Scientist: A tryptophan stands out at this site, on one of the strands of the target, an alpha/beta hydrolase from an unclassified Kitasatospora. The sequence may be just one domain, and the minibinder has 63 residues.

Target: MVLVPDWRSDREDGGRAELLASLVFARRNAAAYGGDPKRFVLAGWSLGGREAVAVATHPDTPAELRPTAAVGIASAYGRPAATTGDSPLDLLTAGPCPVPIRLVLGTADEVVPASLTRELHAAVPTAELLELATDHAGVVMTSYNSEVGRCLPATDPATLAAGRQTAAALARAAGIW

Starting binder: MPAKRKTYRFPGSDLVLRVISDSDDEEEEEEEEDDDEFEEFEFFLYELVKKDKITIVIFLISN

In silico complex, binder last:
């Protein structure tokens, strides 16, 4: 089961209530869609990566809702998350990491520099780091098409191969490979 | 094999959840689908949904 919430950060609480409601839904419904409700991954790409790691590792996240692992994809962690009010980098530098973290970066990423993911990895050296030879869009099997003025599914074989490694990292975080 | 999308709307909230599942069940009528959100991620979401017994909540909005 893969849940894709249309979470919004412009809420009074930074989207925290809606994010937590998504976790409640995942635990209640995973079995109906062939998932394991006791083994679930909270992941995010770009801005969503900060939120996913922040909620998964924050001390105020309810223990019954805490995911079993987190995956941050092409993100920056040194700024406060909208859903928690705290920088995941700051908290993880100062205290323990309560769940396994996996990190994915694109070495050609010009939107979120790879150094920002490496910065979090330095604070959490037990986190698994995956470095992909692709850009910000390519880490999730997409590419920007300037002719249509939006992102589309990637067609380049190297980009597709790189983004499959991101998908494999999410599966490994769930304890399935 | 095509991934199937279902939409859940929470009462008293603007929250919408898109459930991506691998379905080959013949349904006489699709429940709710008319939704182009996250189409750019089609191949990525398909790679994720192919994994048996995986449960993922993923935020794909870059804002």
């Amino acid at each position: 089961m893969v849940l894709v919430p249309d979470w919004r950060s412009d809420r009074e609480d930074g989207g925290r209530a809606e994010l937590l409601a998504s976790l409640v839904f995942a635990r209640r419904n995973a079995a109906a869609y062939g998932g394991d409700p006791k083994r679930f991954v909270l992941a995010g790409w770009s801005l969503g990566g900060r939120e996913a790691v922040a909620v998964a590792t924050h001390p105020d996240t309810p223990a019954e809702l805490r995911p079993t692992a987190a995956v941050g994809i092409a993100s920056a962690y040194g700024r406060p998350a909208a859903t928690t009010g705290d920088s995941p980098l700051d908290l993880l530098t100062a205290g323990p990491c309560p769940v396994p973290i996996r990190l994915v970066l694109g070495t050609a990423d010009e939107v979120v520099p790879a150094s920002l993911t490496r910065e979090l990895h330095a604070a959490v050296p037990t986190a698994e780091l995956l470095e992909l030879a692709t850009d910000h869009a390519g880490v999730v099997m997409t590419s920007y098409n300037s002719e249509v003025g939006r992102c589309l599914p990637a067609t380049d074989p190297a980009t597709l191969a790189a983004g499959r490694q991101t998908a494999a990292a999410l599966a490994r975080a769930a304890g399935i490979w | 094999m095509p991934a199937k999308r279902k939409t859940y709307r929470f009462p008293g909230s603007d929250l919408v959840l898109r459930v991506i599942s691998d379905s080959d069940d013949e349904e006489e009528e699709e429940e709710e689908e008319d939704d182009d959100e996250f189409e750019e991620f089609e191949f990525f979401l398909y790679e994720l949904v192919k994994k048996d017994k995986i449960t993922i909540v993923i935020f794909l909005i870059s804002n």

Colleague: That tryptophan is target W45. The binder's strands pair with the target's, and its helix lies beside W45. Every structure and binding effect here is a computed judgement of the interface, with nothing measured. Each design is compared with the parent, the best so far.

Scientist: Take binder substitutions I20V and F59W. I20 pairs backbones with target V2, and F59 sits among target P5, W7, L19, L42 and G48. Gain or loss?

Colleague: A predicted gain, so this becomes the parent. V20 keeps the pairing and also rests against V2. W59 reaches target E51 but leaves L42 and G48. Either change could be responsible.

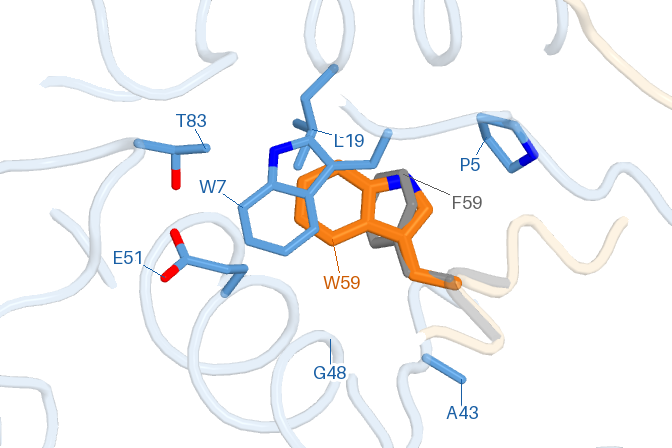
F59W near target P5, W7, L19 and E51, with the old side chain gray, the new one orange and target residues blue. These views use one predicted model apiece and draw its polar contacts as dashes; some don't hold up in repeat predictions, and the text doesn't count them.

Scientist: Binder I54 touches target A174 and I176, and I61 touches target W7 and L47. True or false: I54Y with I61N would outperform the parent.

Colleague: False, it is predicted to underperform. Y54 hydrogen-bonds to target R39 and N61 to target D6, but those bonds may not repay the lost hydrophobic contacts.

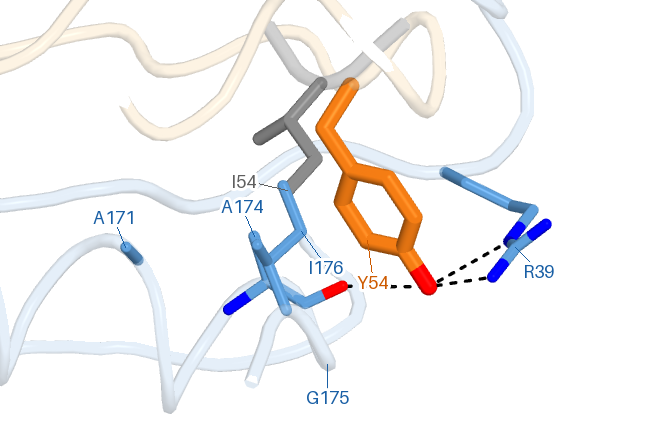
I54Y beside target R39, A174 and I176.

Scientist: Binder E37 lies against target T142, C151 and L152. Is E37W likely to hurt?

Colleague: No, it should help, and it is carried forward. W37 leans on target R150 and C151. A broad ring probably covers this surface better than a carboxylate, which is costly to shield from water.

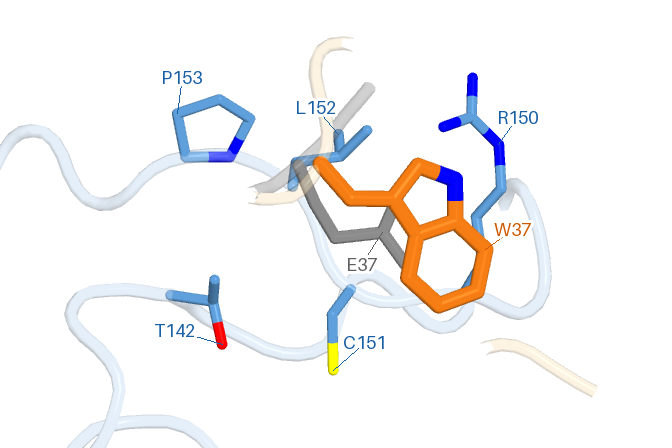
E37W near target T142, R150, C151 and L152.

Scientist: Binder V19 touches target M1, L3 and Y33, and F44 touches target M141, R164 and A167. Does V19I with F44E strengthen the hold?

Colleague: Yes, predicted binding strengthens, and both join the parent. The larger I19 also reaches target F25, while E44 stays against M141 and forms a salt bridge with R164. Both look useful, though neither is tested alone.

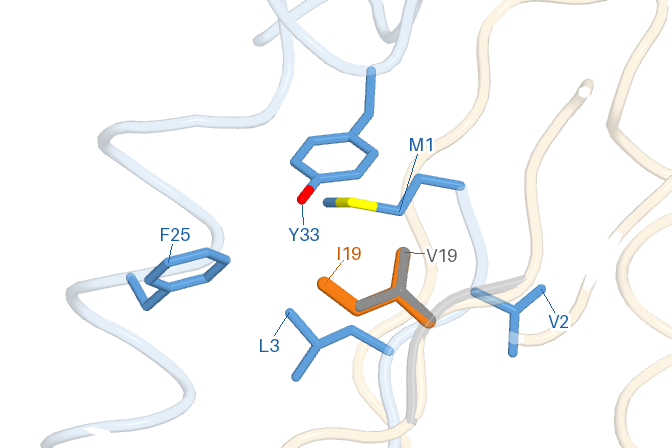
V19I among target M1, L3, F25 and Y33.

Scientist: Binder F10 rests on target A21 and F25, and L45 on target V2, A167 and L170. With F10M and L45E, stronger or weaker?

Colleague: Far weaker in the prediction, with no reliable placement of the binder. Burying a charge in the hydrophobic seat of L45 is a plausible cause, though losing the F10 ring may contribute.

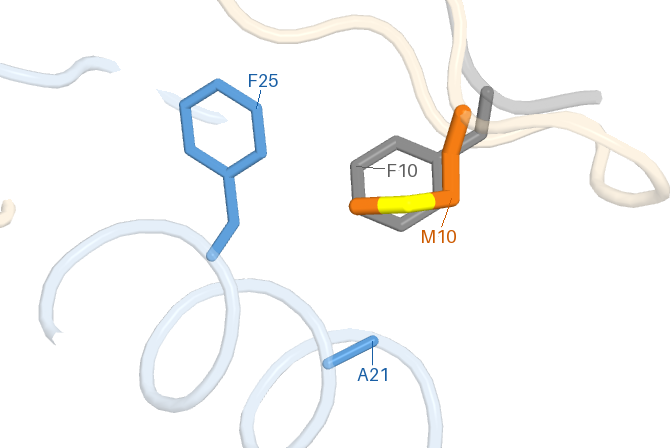
F10M with target A21 and F25.

Scientist: Binder Y8 also touches target F25. I54 pairs with the backbone of target M1 and contacts R39 and A174. Are Y8S and I54D a gain or a loss?

Colleague: A large predicted loss, and the binder shifts. S8 finds no lasting partner, and D54 pairs with target D36 instead. Removing nonpolar bulk at both places probably loosens the fit.

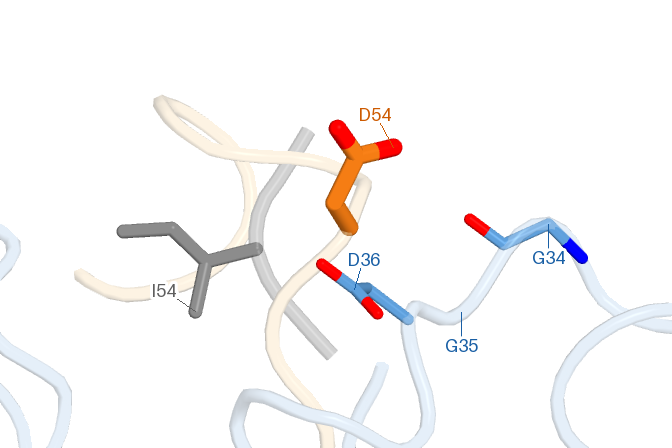
I54D near target G34, G35 and D36, with the old binder laid onto the new pose.

Scientist: Binder E40 only grazes target M141, P153, A154 and L160, while L45 meets target V2, A167 and L170. True or false: E40Q with L45M would beat the parent.

Colleague: False, it is predicted to fall far behind. Q40 settles against M141, but M45 loses L170. Branched leucine may fill that space better than flexible methionine, though the pair leaves the blame uncertain.

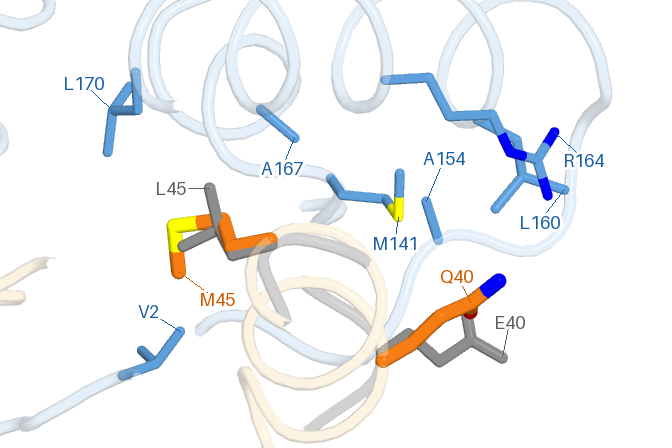
L45M and E40Q near target V2, M141, A167 and L170.

Scientist: Binder T55 touches target A30 and F40 and pairs backbones with target R39 and V41. Would T55P hurt?

Colleague: Yes, it likely hurts badly, and no convincing complex emerges. Proline lacks the backbone hydrogen needed for pairing and tends to distort strands, which probably explains it.

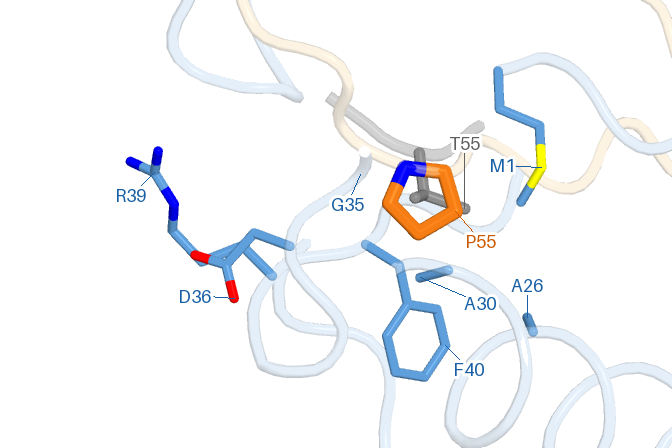
T55P near target A30, R39 and F40.

Scientist: Binder V16 lies against target D6 and hydrogen-bonds to it through the backbone. Does V16I tighten binding?

Colleague: No, predicted binding stays roughly level, so V16 remains. I16 makes the same contacts, suggesting that the backbone does most of the work.

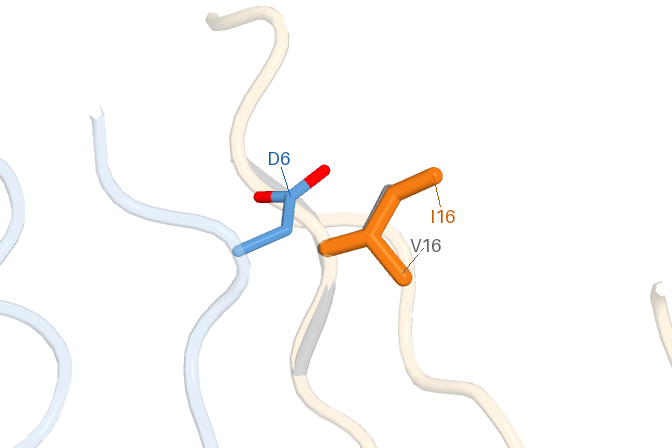
V16I beside target D6.

Scientist: Binder E44 touches target M141 and bridges to R164, while I54 contacts target R39 and A174. With E44D and I54L, stronger or weaker?

Colleague: Much weaker, as modelled. D44 keeps the salt bridge but loses M141, and L54 keeps the same partners. Aspartate's shorter reach may matter, but the contacts hardly explain so large a drop.

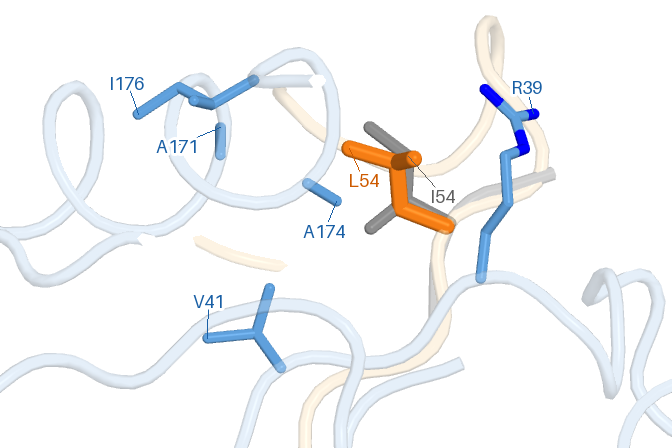
I54L near target R39, A171 and A174.

Scientist: Binder D36 just brushes target R150 and P153, and the backbone of D52 bonds to target R39. Gain or loss for D36E with D52G?

Colleague: A large computed loss. E36 still skims P153 and G52 keeps the bond, so these contacts say little. Glycine might make the end of the binder's helix too flexible.

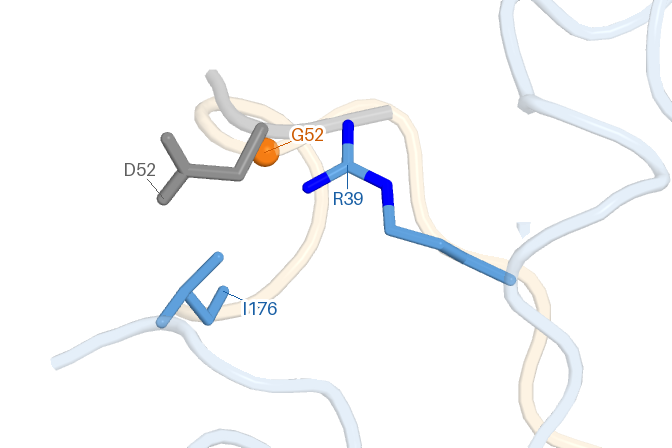
D52G near target R39 and I176.

Scientist: Binder L45 sits against target V2, A167 and L170, and L48 against target A167 and A168. True or false: L45Y with L48F would outperform the parent.

Colleague: False, it is predicted to do far worse, with no dependable binding position. The rings are probably too bulky together for this close approach to the target's helix.

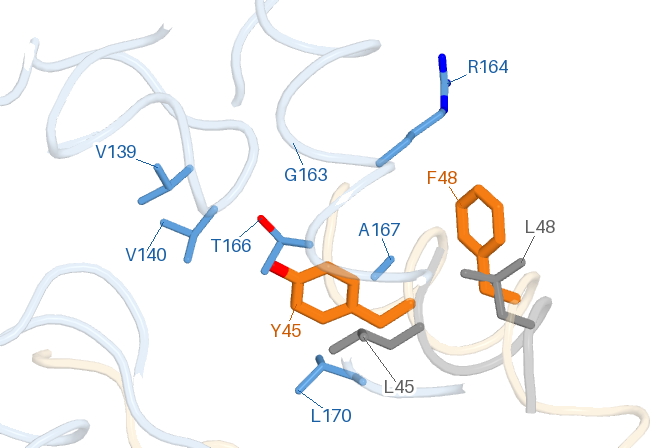
L45Y and L48F near target T166, A167 and L170.

Scientist: Binder E44 has its contacts with target M141 and R164, and L48 with target A167 and A168. Are E44H and L48E likely to hurt?

Colleague: Yes, the predicted damage is large. H44 keeps both neighbors but loses the salt bridge, and E48 retains only A167. The missing charge pair and an acid facing alanines could each contribute.

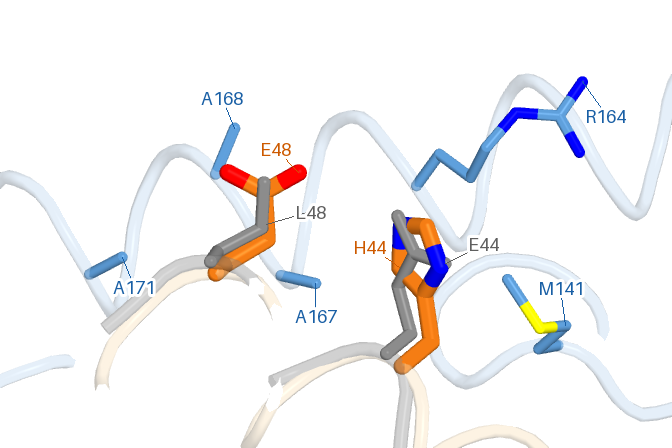
E44H and L48E near target M141, R164, A167 and A168.

Scientist: Binder E42 touches target V4. L60 touches target V4 and W45, and its backbone bonds to target W7. Does E42I with L60I strengthen the hold?

Colleague: No, predicted binding weakens. I42 adds target V2, and I60 keeps the old contacts. Elsewhere, binder F38 loses target W45 and T142, so the helix may sit less well, but the cause is unclear.

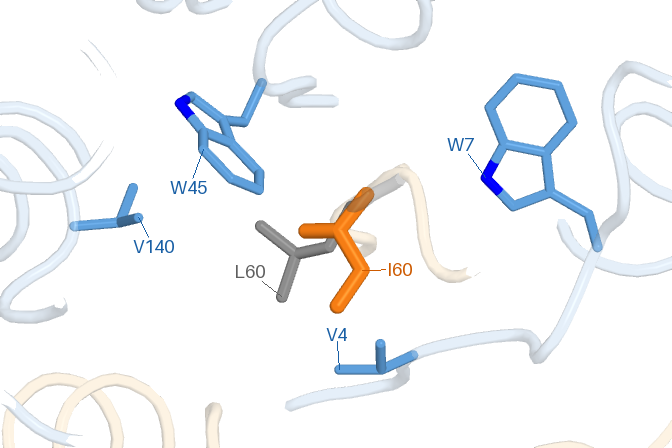
L60I near target V4, W7 and W45.

Scientist: Binder E40 is at the fringe of target M141, P153, A154 and L160, and L48 rests on target A167 and A168. With E40I and L48I, stronger or weaker?

Colleague: Far weaker, by prediction. I40 engages M141, P153 and L160, but I48 loses A168. Isoleucine branches close to the backbone and may suit this helix poorly at either position.

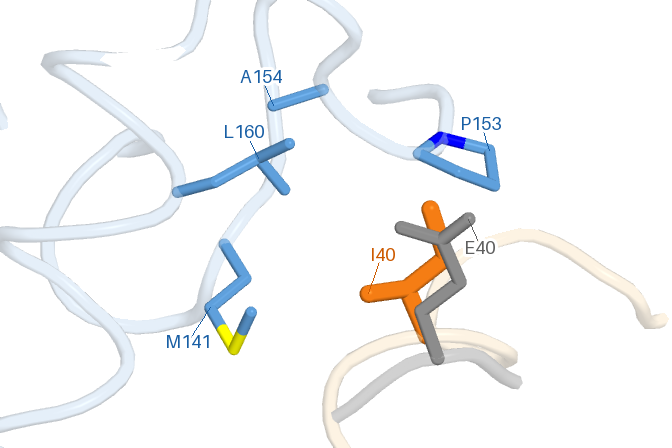
E40I near target M141, P153, A154 and L160.

Scientist: What about E40Y alone, replacing the glutamate that skims that same target patch? Gain or loss?

Colleague: A predicted loss. Y40 lies against target M141, P153 and L160, while binder W37 and F38 change contacts. Glutamine, isoleucine and tyrosine all remove the charge and press closer, so this position may prefer an acid with little contact. Only tyrosine is tested alone.

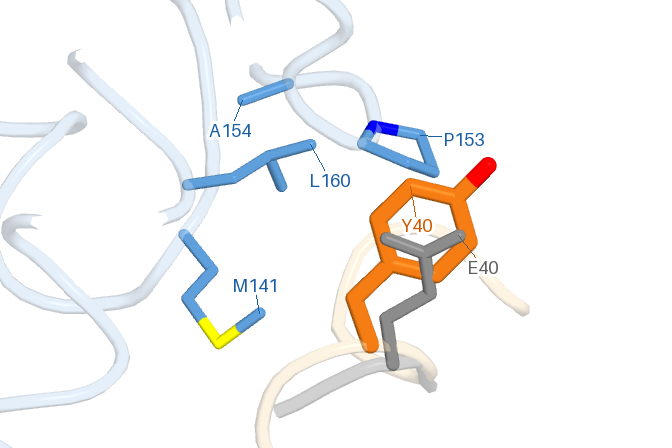
E40Y near target M141, P153, A154 and L160.

Scientist: Binder D14 grazes target D6 and R11. In the parent, W59 sits among target P5, L19, L42, E51, A52 and V55 and hydrogen-bonds to S22. True or false: D14H with W59S would do better.

Colleague: False, it is expected to do worse. H14 only brushes R11. S59 keeps the backbone pairing with target A43 and W45 and touches W7 and G48, but probably leaves the pocket underfilled.

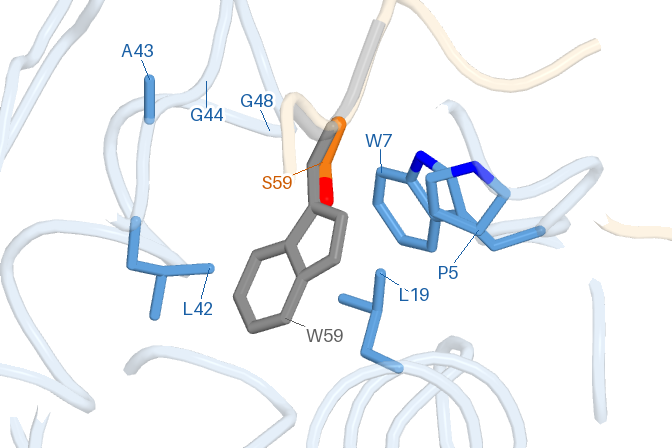
W59S near target P5, W7, L19, L42 and G48.

Scientist: Binder W59 occupies that pocket, while L60 touches target V4 and W45 and bonds to W7. Would W59F with L60R hurt?

Colleague: No, it should help, and both are kept. F59 gives up the S22 bond but reaches target L23 and G48. R60 keeps V4 and the backbone bond while leaving W45, which binder W37 now touches. Phenylalanine may fit more snugly, though the credit cannot be divided. Either ring appears in an improved design.

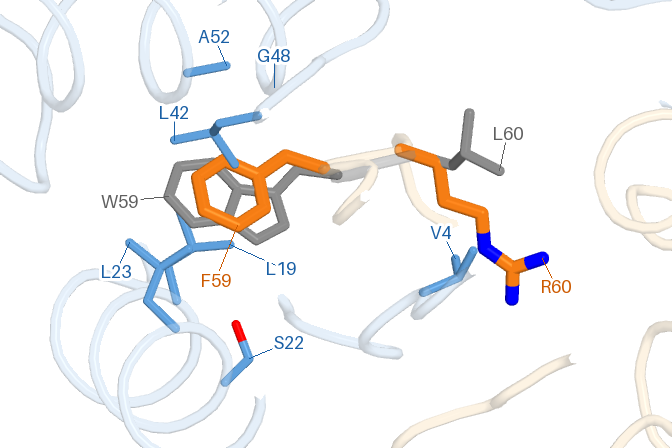
W59F and L60R near target V4, L19, L23, L42 and G48.

Scientist: Which design comes out best overall?

Colleague: That last one, with a confidently modelled interface and far better predicted binding than the start. It carries V19I, I20V, E37W, F44E and L60R, with position 59 back to phenylalanine.

Final binder: MPAKRKTYRFPGSDLVLRIVSDSDDEEEEEEEEDDDWFEEFEFELYELVKKDKITIVIFRISN

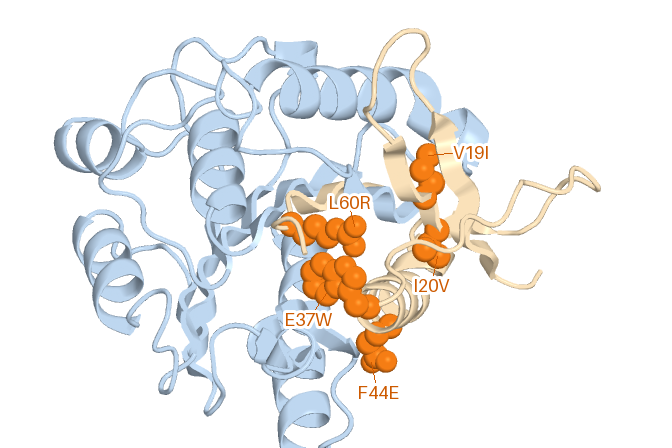
The final complex, with the target pale blue, the binder pale orange and side chains that differ from the start as orange spheres.

Scientist: So what does this target want from a binder?

Colleague: The predictions favor intact strand pairing, with binder positions 16 to 20 along target V2 to D6, and 55 to 59 running between the target's first strand and its R39 to W45 stretch. They favor binder aromatics at 8 and 10 against target F25, at 37 by target C151, and at 59 in the pocket around target L19 and L42.

On the binder's helix, they favor F38 and F41 by target V140, leucines at 45 and 48 against target A167, and glutamate at 44 to reach target R164. Isoleucine suits binder positions 19 and 54. Many of these preferences rest on paired substitutions, and F38 and F41 only on their modelled contacts.

The predictions argue against proline at 55, acids or large rings at 45 and 48, a tiny side chain at 59, and replacing E40 simply to add contact.